User: What chemical problem does this site on proteasome assembly chaperone 4-like, from Cecidomyiini, pose for a 78-residue minibinder?

Target: MSSVQTESTTLPSSSSNDDATIEKVESHWRGHFFTAEISEELYTFRVLKMNQSLFIYIGQFENEVLDELAMSVPVEDFVSTTIIGTLHGCDSQELAQQFTRRLKKQVFVSCNIPSNNLTRLMLVKRIAEEMKNVPDAF

Starting binder: SEKEKEKKKFIRKMKALAAVFISQLYKTGEISKETAKKAKEKFEKFIEKAAKGGDNKKLIDEFFDALEEEFGEEIKEN

Computed backbone of the complex, before any changes:
């Protein structure tokens, strides 16, 4: 039903064979990158602030990989889920839940470092410090 | 080779990440379904092309740069 209605509007738009024009996006995403040394290891952090959510990537400085992705939403019990990777030993899911609880918005986390409770605590602390120092990036 | 296996796995994961971000824009109503489709195709082609360079860090850098370029905040108000 290629609706003949268009005719009644003035749009002969006959030439609409162009790609459906990529509409102007109202997003105001902002990237933020920083590094930090934790227990003599250098880590890379990449933050992407999206309009209604936040993405945090954590990797090793000279060997960045993409092994995990999880997210959490600010609803009752801070529901979370794993999107990339396995459910076993997934630090990303726990971190997403922690940050969603702190920020009260949807957070995606991609944590790509070996699992370690001490390192995880220090990573969270360092990210929280960055949130205080550069709040507009979160 | 093992290098190629790892590279293919990495590309697949990067494409999944791009799909998540673009789906987020669609779910929040920021872009239409058609725009989301075009954006996914654009980023998948970008990822495949950039991955031929072979450096994961560079691909990740370029990927986030492209996201910010496509959907990022315009330099404006102050």
């Amino acid at each position: 039903m290629s609706s003949v209605q268009t005719e009644s509007t003035t749009l002969p738009s006959s030439s609409s064979n162009d790609d459906a024009t990529i509409e102007k996006v109202e997003s105001h995403w902002r990237g933020h990158f920083f590094t930090a040394e934790i227990s003599e290891e250098l880590y890379t952090f990449r933050v992407l602030k999206m309009n209604q959510s936040l993405f945090i990537y954590i990797g090793q400085f000279e060997n960045e990989v993409l092994d995990e992705l999880a997210m959490s939403v600010p609803v009752e019990d801070f529901v979370s889920t794993t999107i990339i990777g396995t459910l076993h030993g997934c630090d990303s899911q726990e971190l997403a839940q922690q940050f969603t609880r702190r920020l009260k918005k949807q957070v995606f986390v991609s944590c790509n470092i070996p699992s370690n409770n001490l390192t995880r605590l220090m990573l969270v602390k360092r990210i929280a410090e960055e949130m205080k120092n550069v709040p507009d990036a979160f | 080779s093992e290098k190629e296996k790892e590279k293919k796995k990495f590309i697949r994961k990067m494409k999944a990440l791009a799909a998540v971000f673009i789906s987020q824009l669609y779910k929040t109503g920021e872009i239409s379904k058609e725009t989301a489709k075009k954006a996914k195709e654009k980023f998948e082609k970008f990822i495949e092309k950039a991955a031929k360079g072979g450096d994961n860090k560079k691909l990740i850098d370029e990927f986030f740069d492209a996201l910010e370029e496509e959907f990022g905040e315009e330099i404006k108000e102050n």

Advisor: Its strands expose hydrophobic side chains among polar and charged neighbors, so a binder must cover greasy surface without stranding polar groups. The starting design approaches mainly with helices 1 and 3. All structures and binding effects here are computed, not measured.

User: What does the first trial, E30D/F64H/E73Q, do?

Advisor: It comes out far behind in the prediction. Originally, the binder's loop residue Glu30 hydrogen-bonds to target Asn51, while in helix 3 Phe64 covers target Arg46 and Phe55, and Glu73 meets target His28 and Trp29. The variant cannot be placed reliably, leaving the cause open.

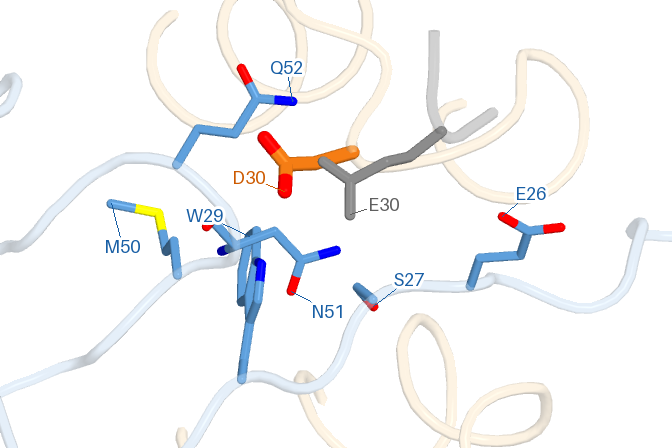
E30D near target Ser27 and Asn51, overlaid on the earlier pose, with the old side chain gray, the new orange and the target blue. Dashes in these pictures mark polar contacts in a single prediction; some don't hold up in repeat predictions, and the text doesn't count them.

User: And I60D/E68N/E70M in helix 3?

Advisor: This is predicted to be very harmful. Binder Ile60 rests against target Arg46 and Glu64; aspartate pairs with the arginine but sits near the glutamate's like charge. Binder Asn68 loses a hydrogen bond to target Gly31, Met70 finds no lasting partner, and the pose shifts.

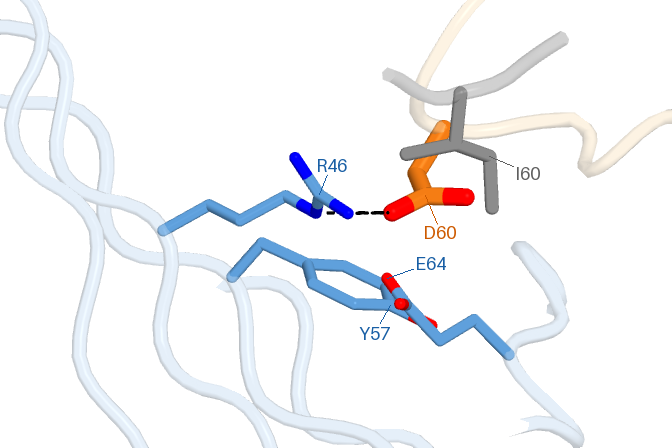
I60D beside target Arg46, Tyr57 and Glu64.

User: What about F71I?

Advisor: It comes out ahead in the prediction and is carried forward. In helix 3, phenylalanine touches target Val25, Ser27 and Trp29; isoleucine keeps only Trp29. The smaller side chain may let the binder reseat: Leu25 now reaches target Met50, and Glu30 hydrogen-bonds to target Ser27 and the Asn51 backbone.

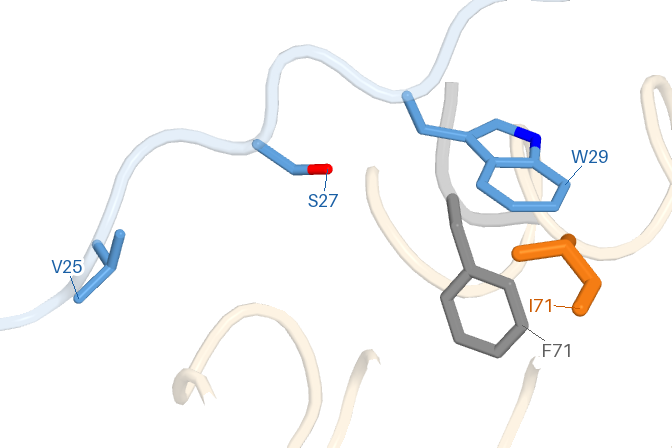
F71I with target Val25, Ser27 and Trp29.

User: How does K57Q fare?

Advisor: It falls behind the best design so far in the prediction. The helix 3 lysine only grazes target Glu64, whereas glutamine hydrogen-bonds to it. However, binder Lys13 loses target Leu66 and Ile84, which may outweigh that gain.

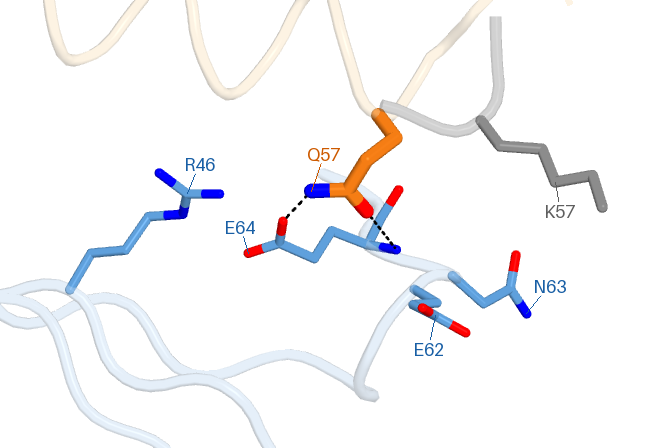
K57Q near target Arg46 and Glu64.

User: And L25V/D61E/D65E?

Advisor: The set is predicted to be harmful. In helix 1, the shorter Val25 keeps target Trp29 but trades Met50 for Phe108 as the pose moves. Both helix 3 aspartates form salt bridges with target Arg46, and neither glutamate preserves one.

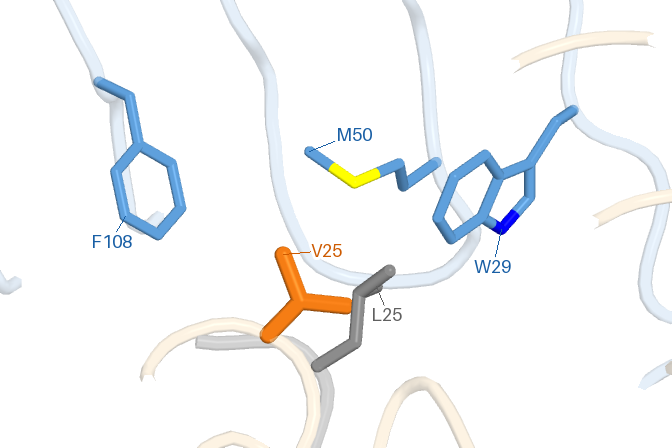
L25V with target Trp29, Met50 and Phe108, the old binder overlaid on the new pose.

User: What comes of L17Y/T28Q/D61Y?

Advisor: The prediction puts it behind. Binder Leu17, in helix 1, lies on target Phe55, Leu66 and Leu69; tyrosine adds hydrogen bonds but leaves Phe55. Binder Gln28 moves off target Gln52, and Tyr61 swaps the Arg46 salt bridge for a hydrogen bond to target Glu64. The new bonds apparently fail to pay for the rearrangement.

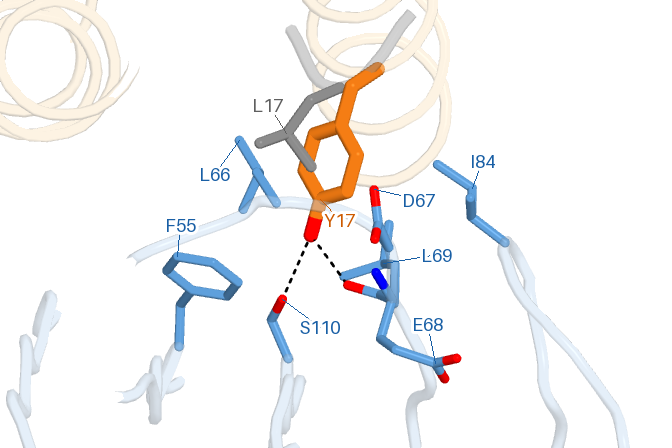
L17Y among target Phe55, Leu66, Leu69 and Ser110, the old binder overlaid on the new pose.

User: What about Q24E?

Advisor: It is predicted to be very harmful. The helix 1 glutamine lies against target Met50 and Phe108 and hydrogen-bonds to Ser53 and Gln106. Glutamate keeps only Phe108. It cannot donate side-chain hydrogen bonds, and its charge probably suits this greasy neighborhood poorly.

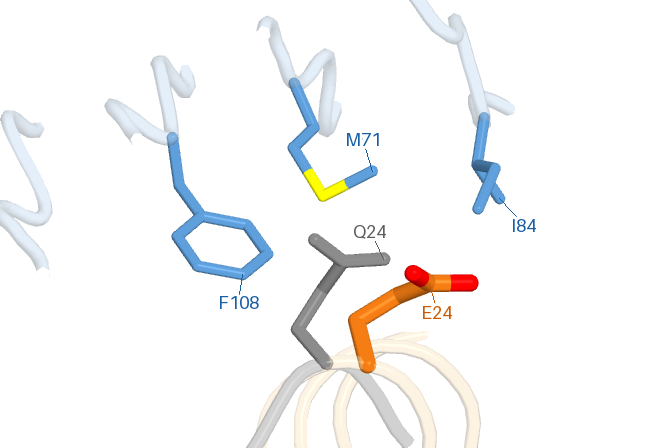
Q24E near target Met71, Ile84 and Phe108, the old binder overlaid on the new pose.

User: And F21Y/F64Y/E68Q?

Advisor: The variant lands far behind in the prediction, with no dependable placement. Binder Phe21, in helix 1, contacts target Trp29, Leu48, Met50 and Phe55, and binder Phe64 shares Leu48 and Phe55. Burying hydroxyls there may be costly, although Gln68 also alters the binder's contact with target Gly31.

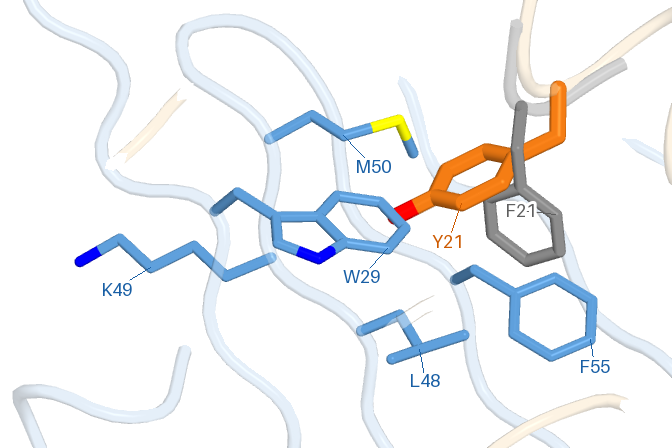
F21Y among target Trp29, Leu48, Met50 and Phe55, overlaid on the earlier pose.

User: How about V20I/F64W/E68I?

Advisor: Together they are predicted to be very harmful. Binder Ile20, in helix 1, leaves target Phe108 for Ile83. Binder Trp64 trades target Tyr57 for Val47, and Ile68 reaches target Leu48 but loses the hydrogen bonds to Trp29 and Gly31. Added bulk may force the accompanying shift in pose.

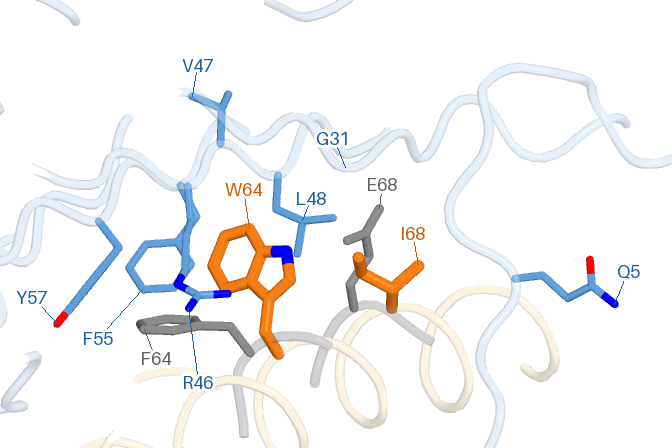
F64W/E68I near target Arg46, Leu48 and Phe55, the old binder overlaid on the new pose.

User: What does L25F do?

Advisor: It comes out behind in the prediction. The ring touches target Trp29 and Met50, as leucine does, but binder Phe21 loses Trp29 and binder Phe64 loses target Leu48. That suggests crowding.

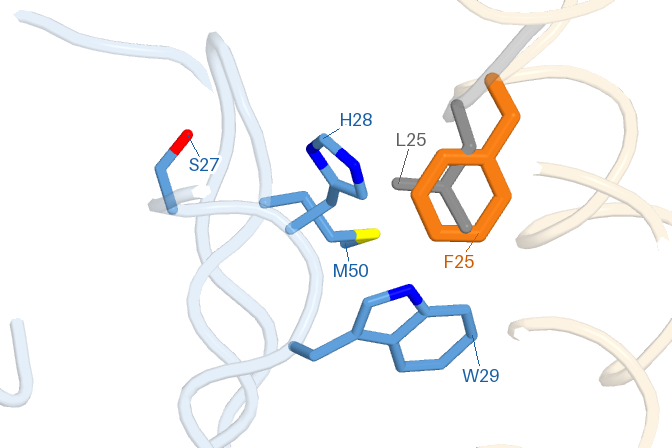
L25F beside target Trp29 and Met50.

User: And F21L/T28S/E48D?

Advisor: This is predicted to be helpful, and all three are kept. Binder Leu21 retains only target Phe55, Ser28 still meets target Gln52, and position 48, in helix 2, stays off the interface. Binder Val20 gains target Leu69 and Glu30 gains target Met50, perhaps through closer seating, but no single mutation can be credited.

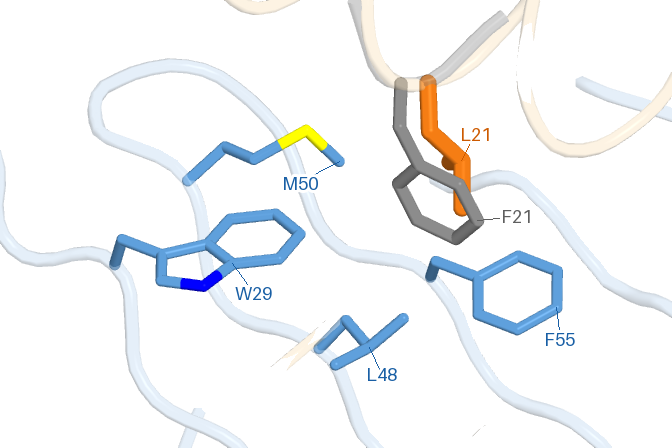
F21L with target Trp29, Leu48, Met50 and Phe55.

User: What about A16I in helix 1?

Advisor: It is predicted to be harmless, without replacing the best design so far. Both side chains touch target Ile84, and the extra carbons find no new partner.

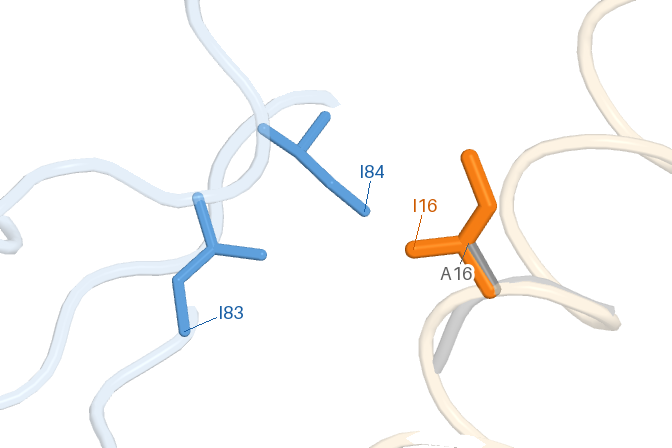
A16I beside target Ile83 and Ile84.

User: How does V20I/L25R/E30L fare?

Advisor: The prediction places it far behind. Binder Ile20 again leaves target Phe108, Arg25 gives up target Met50, and Leu30 cannot make glutamate's hydrogen bonds to target Ser27 and Asn51. Putting charge on a greasy spot while removing a polar anchor could hurt twice.

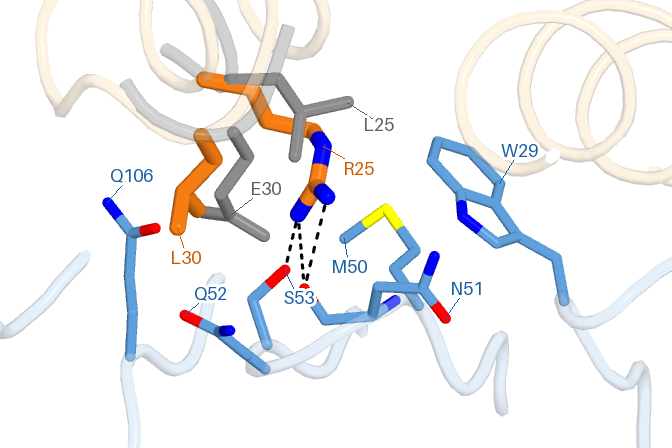
L25R/E30L near target Trp29, Met50, Asn51 and Gln52, the old binder overlaid on the new pose.

User: And A16G?

Advisor: It comes out about level in the prediction and is not kept. Glycine only brushes target Ile84, so alanine's contact seems to matter little.

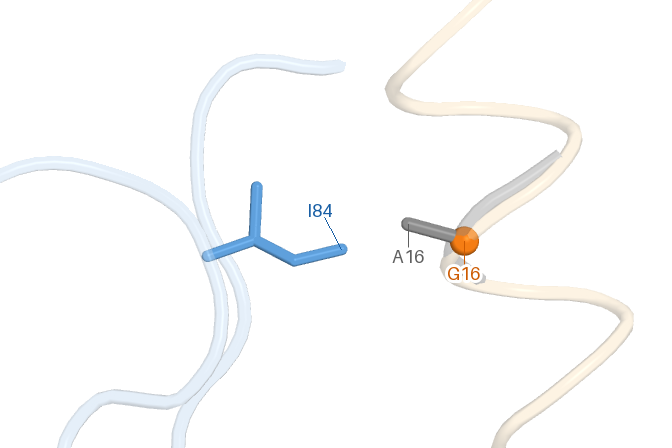
A16G beside target Ile84.

User: What comes of E30Q/L67Y/E68K?

Advisor: It is predicted to be very harmful. In helix 3, Tyr67 makes firmer contact than leucine with target Trp29 and Leu48, but the pose shifts. Binder Gln30 loses its hydrogen bonds to target Ser27 and Asn51, and Lys68 those to target Trp29 and Gly31, plausibly costing more than the ring gains.

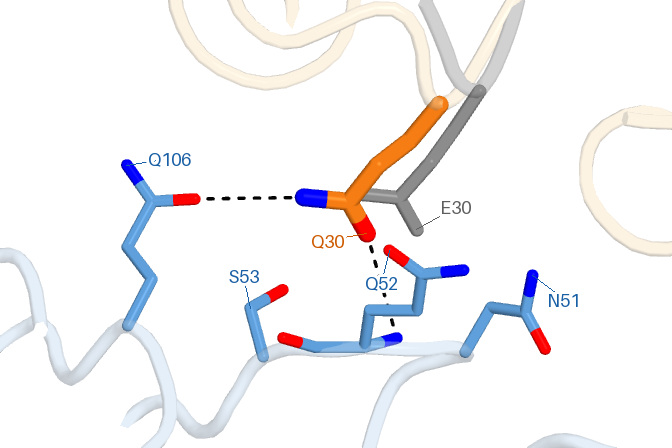
E30Q near target Asn51 and Gln52, the old binder overlaid on the new pose.

User: What about L25M/E30D/L67D?

Advisor: It trails far behind in the prediction, and its placement is uncertain. Binder Asp30 may be too short to link target Ser27 and Asn51, and Asp67 could bring charge near target Trp29 and Leu48. Whether binder Met25 preserves leucine's contacts is unknown.

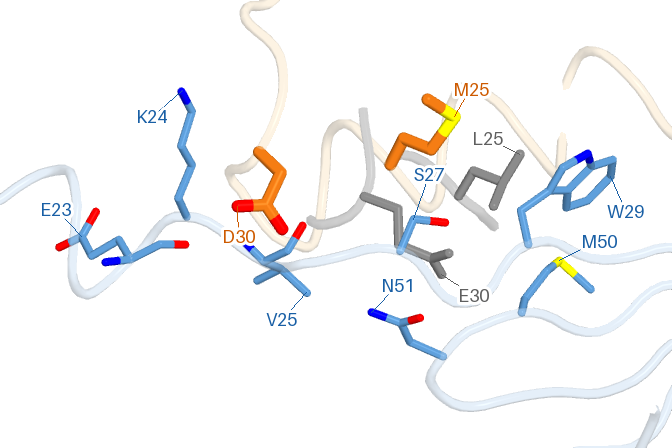
L25M/E30D near target Ser27, Trp29, Met50 and Asn51, overlaid on the earlier pose.

User: And L21I/D61Q/E68I?

Advisor: The combination comes out ahead in the prediction and is carried forward. Binder Ile21 reaches target Trp29, Leu48 and Met50 as well as Phe55. Binder Ile68 loses the Gly31 hydrogen bond but adds target Leu48, keeping its backbone bond to Trp29. Binder Gln61 gives up the salt bridge to target Arg46 and the like charge beside Glu64. Better hydrophobic coverage may explain the gain, though E68I also appears in a set that falls far behind.

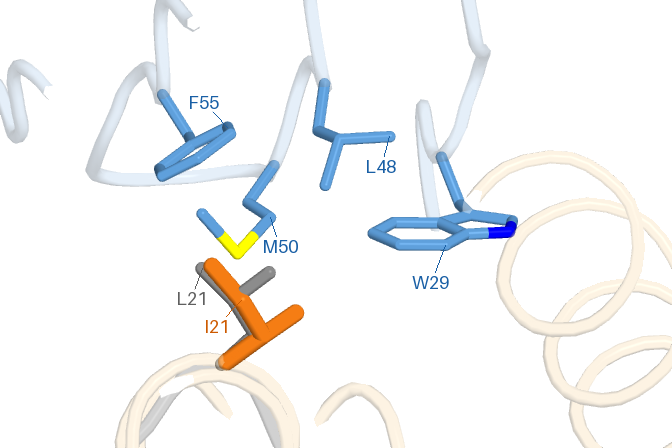
L21I among target Trp29, Leu48, Met50 and Phe55.

User: What does E30A/I60E/L67I do?

Advisor: It is predicted to be very harmful, with no trustworthy pose. Binder Ala30 lacks glutamate's hydrogen-bonding group, Glu60 puts an acid where isoleucine meets target Tyr57, Glu64 and Val65, and Ile67 reshapes a contact with target Trp29. Their shares cannot be separated.

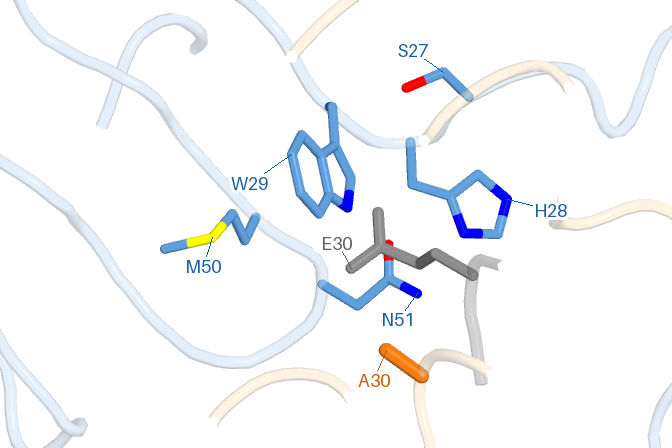
E30A near target Ser27, Met50 and Asn51.

User: Which design is best overall?

Advisor: The one carrying F21I/T28S/E48D/D61Q/E68I/F71I, which comes out far ahead of the start in the prediction, with a confidently modelled interface.

Final binder: SEKEKEKKKFIRKMKALAAVIISQLYKSGEISKETAKKAKEKFEKFIDKAAKGGDNKKLIQEFFDALIEEIGEEIKEN

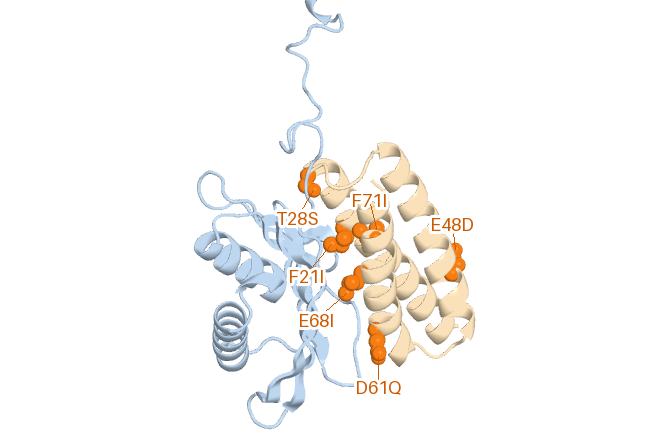
The final complex, with the target pale blue, the binder pale orange and the changed side chains as orange spheres.

User: So what does this target want from a binder?

Advisor: The predictions favor moderately sized hydrophobic side chains over target Trp29, Leu48, Met50 and Phe55: the binder's Ile21, Leu25, Ile68 and Ile71, with Phe64 as the aromatic. Binder Leu17 and Val20 extend that cover to target Leu66, Leu69 and Phe108, while position 16 is tolerant.

They also favor two polar anchors on the binder: neutral Gln24 for target Ser53 and Gln106, and Glu30 for target Ser27 and Asn51. Salt bridges to target Arg46 appear dispensable.

They disfavor an acid at binder position 24, a ring at 25 and glutamine in place of Lys57. Acids at 60, larger or more polar rings at 64 and replacements of Glu30 also fare badly, though only ever alongside other mutations.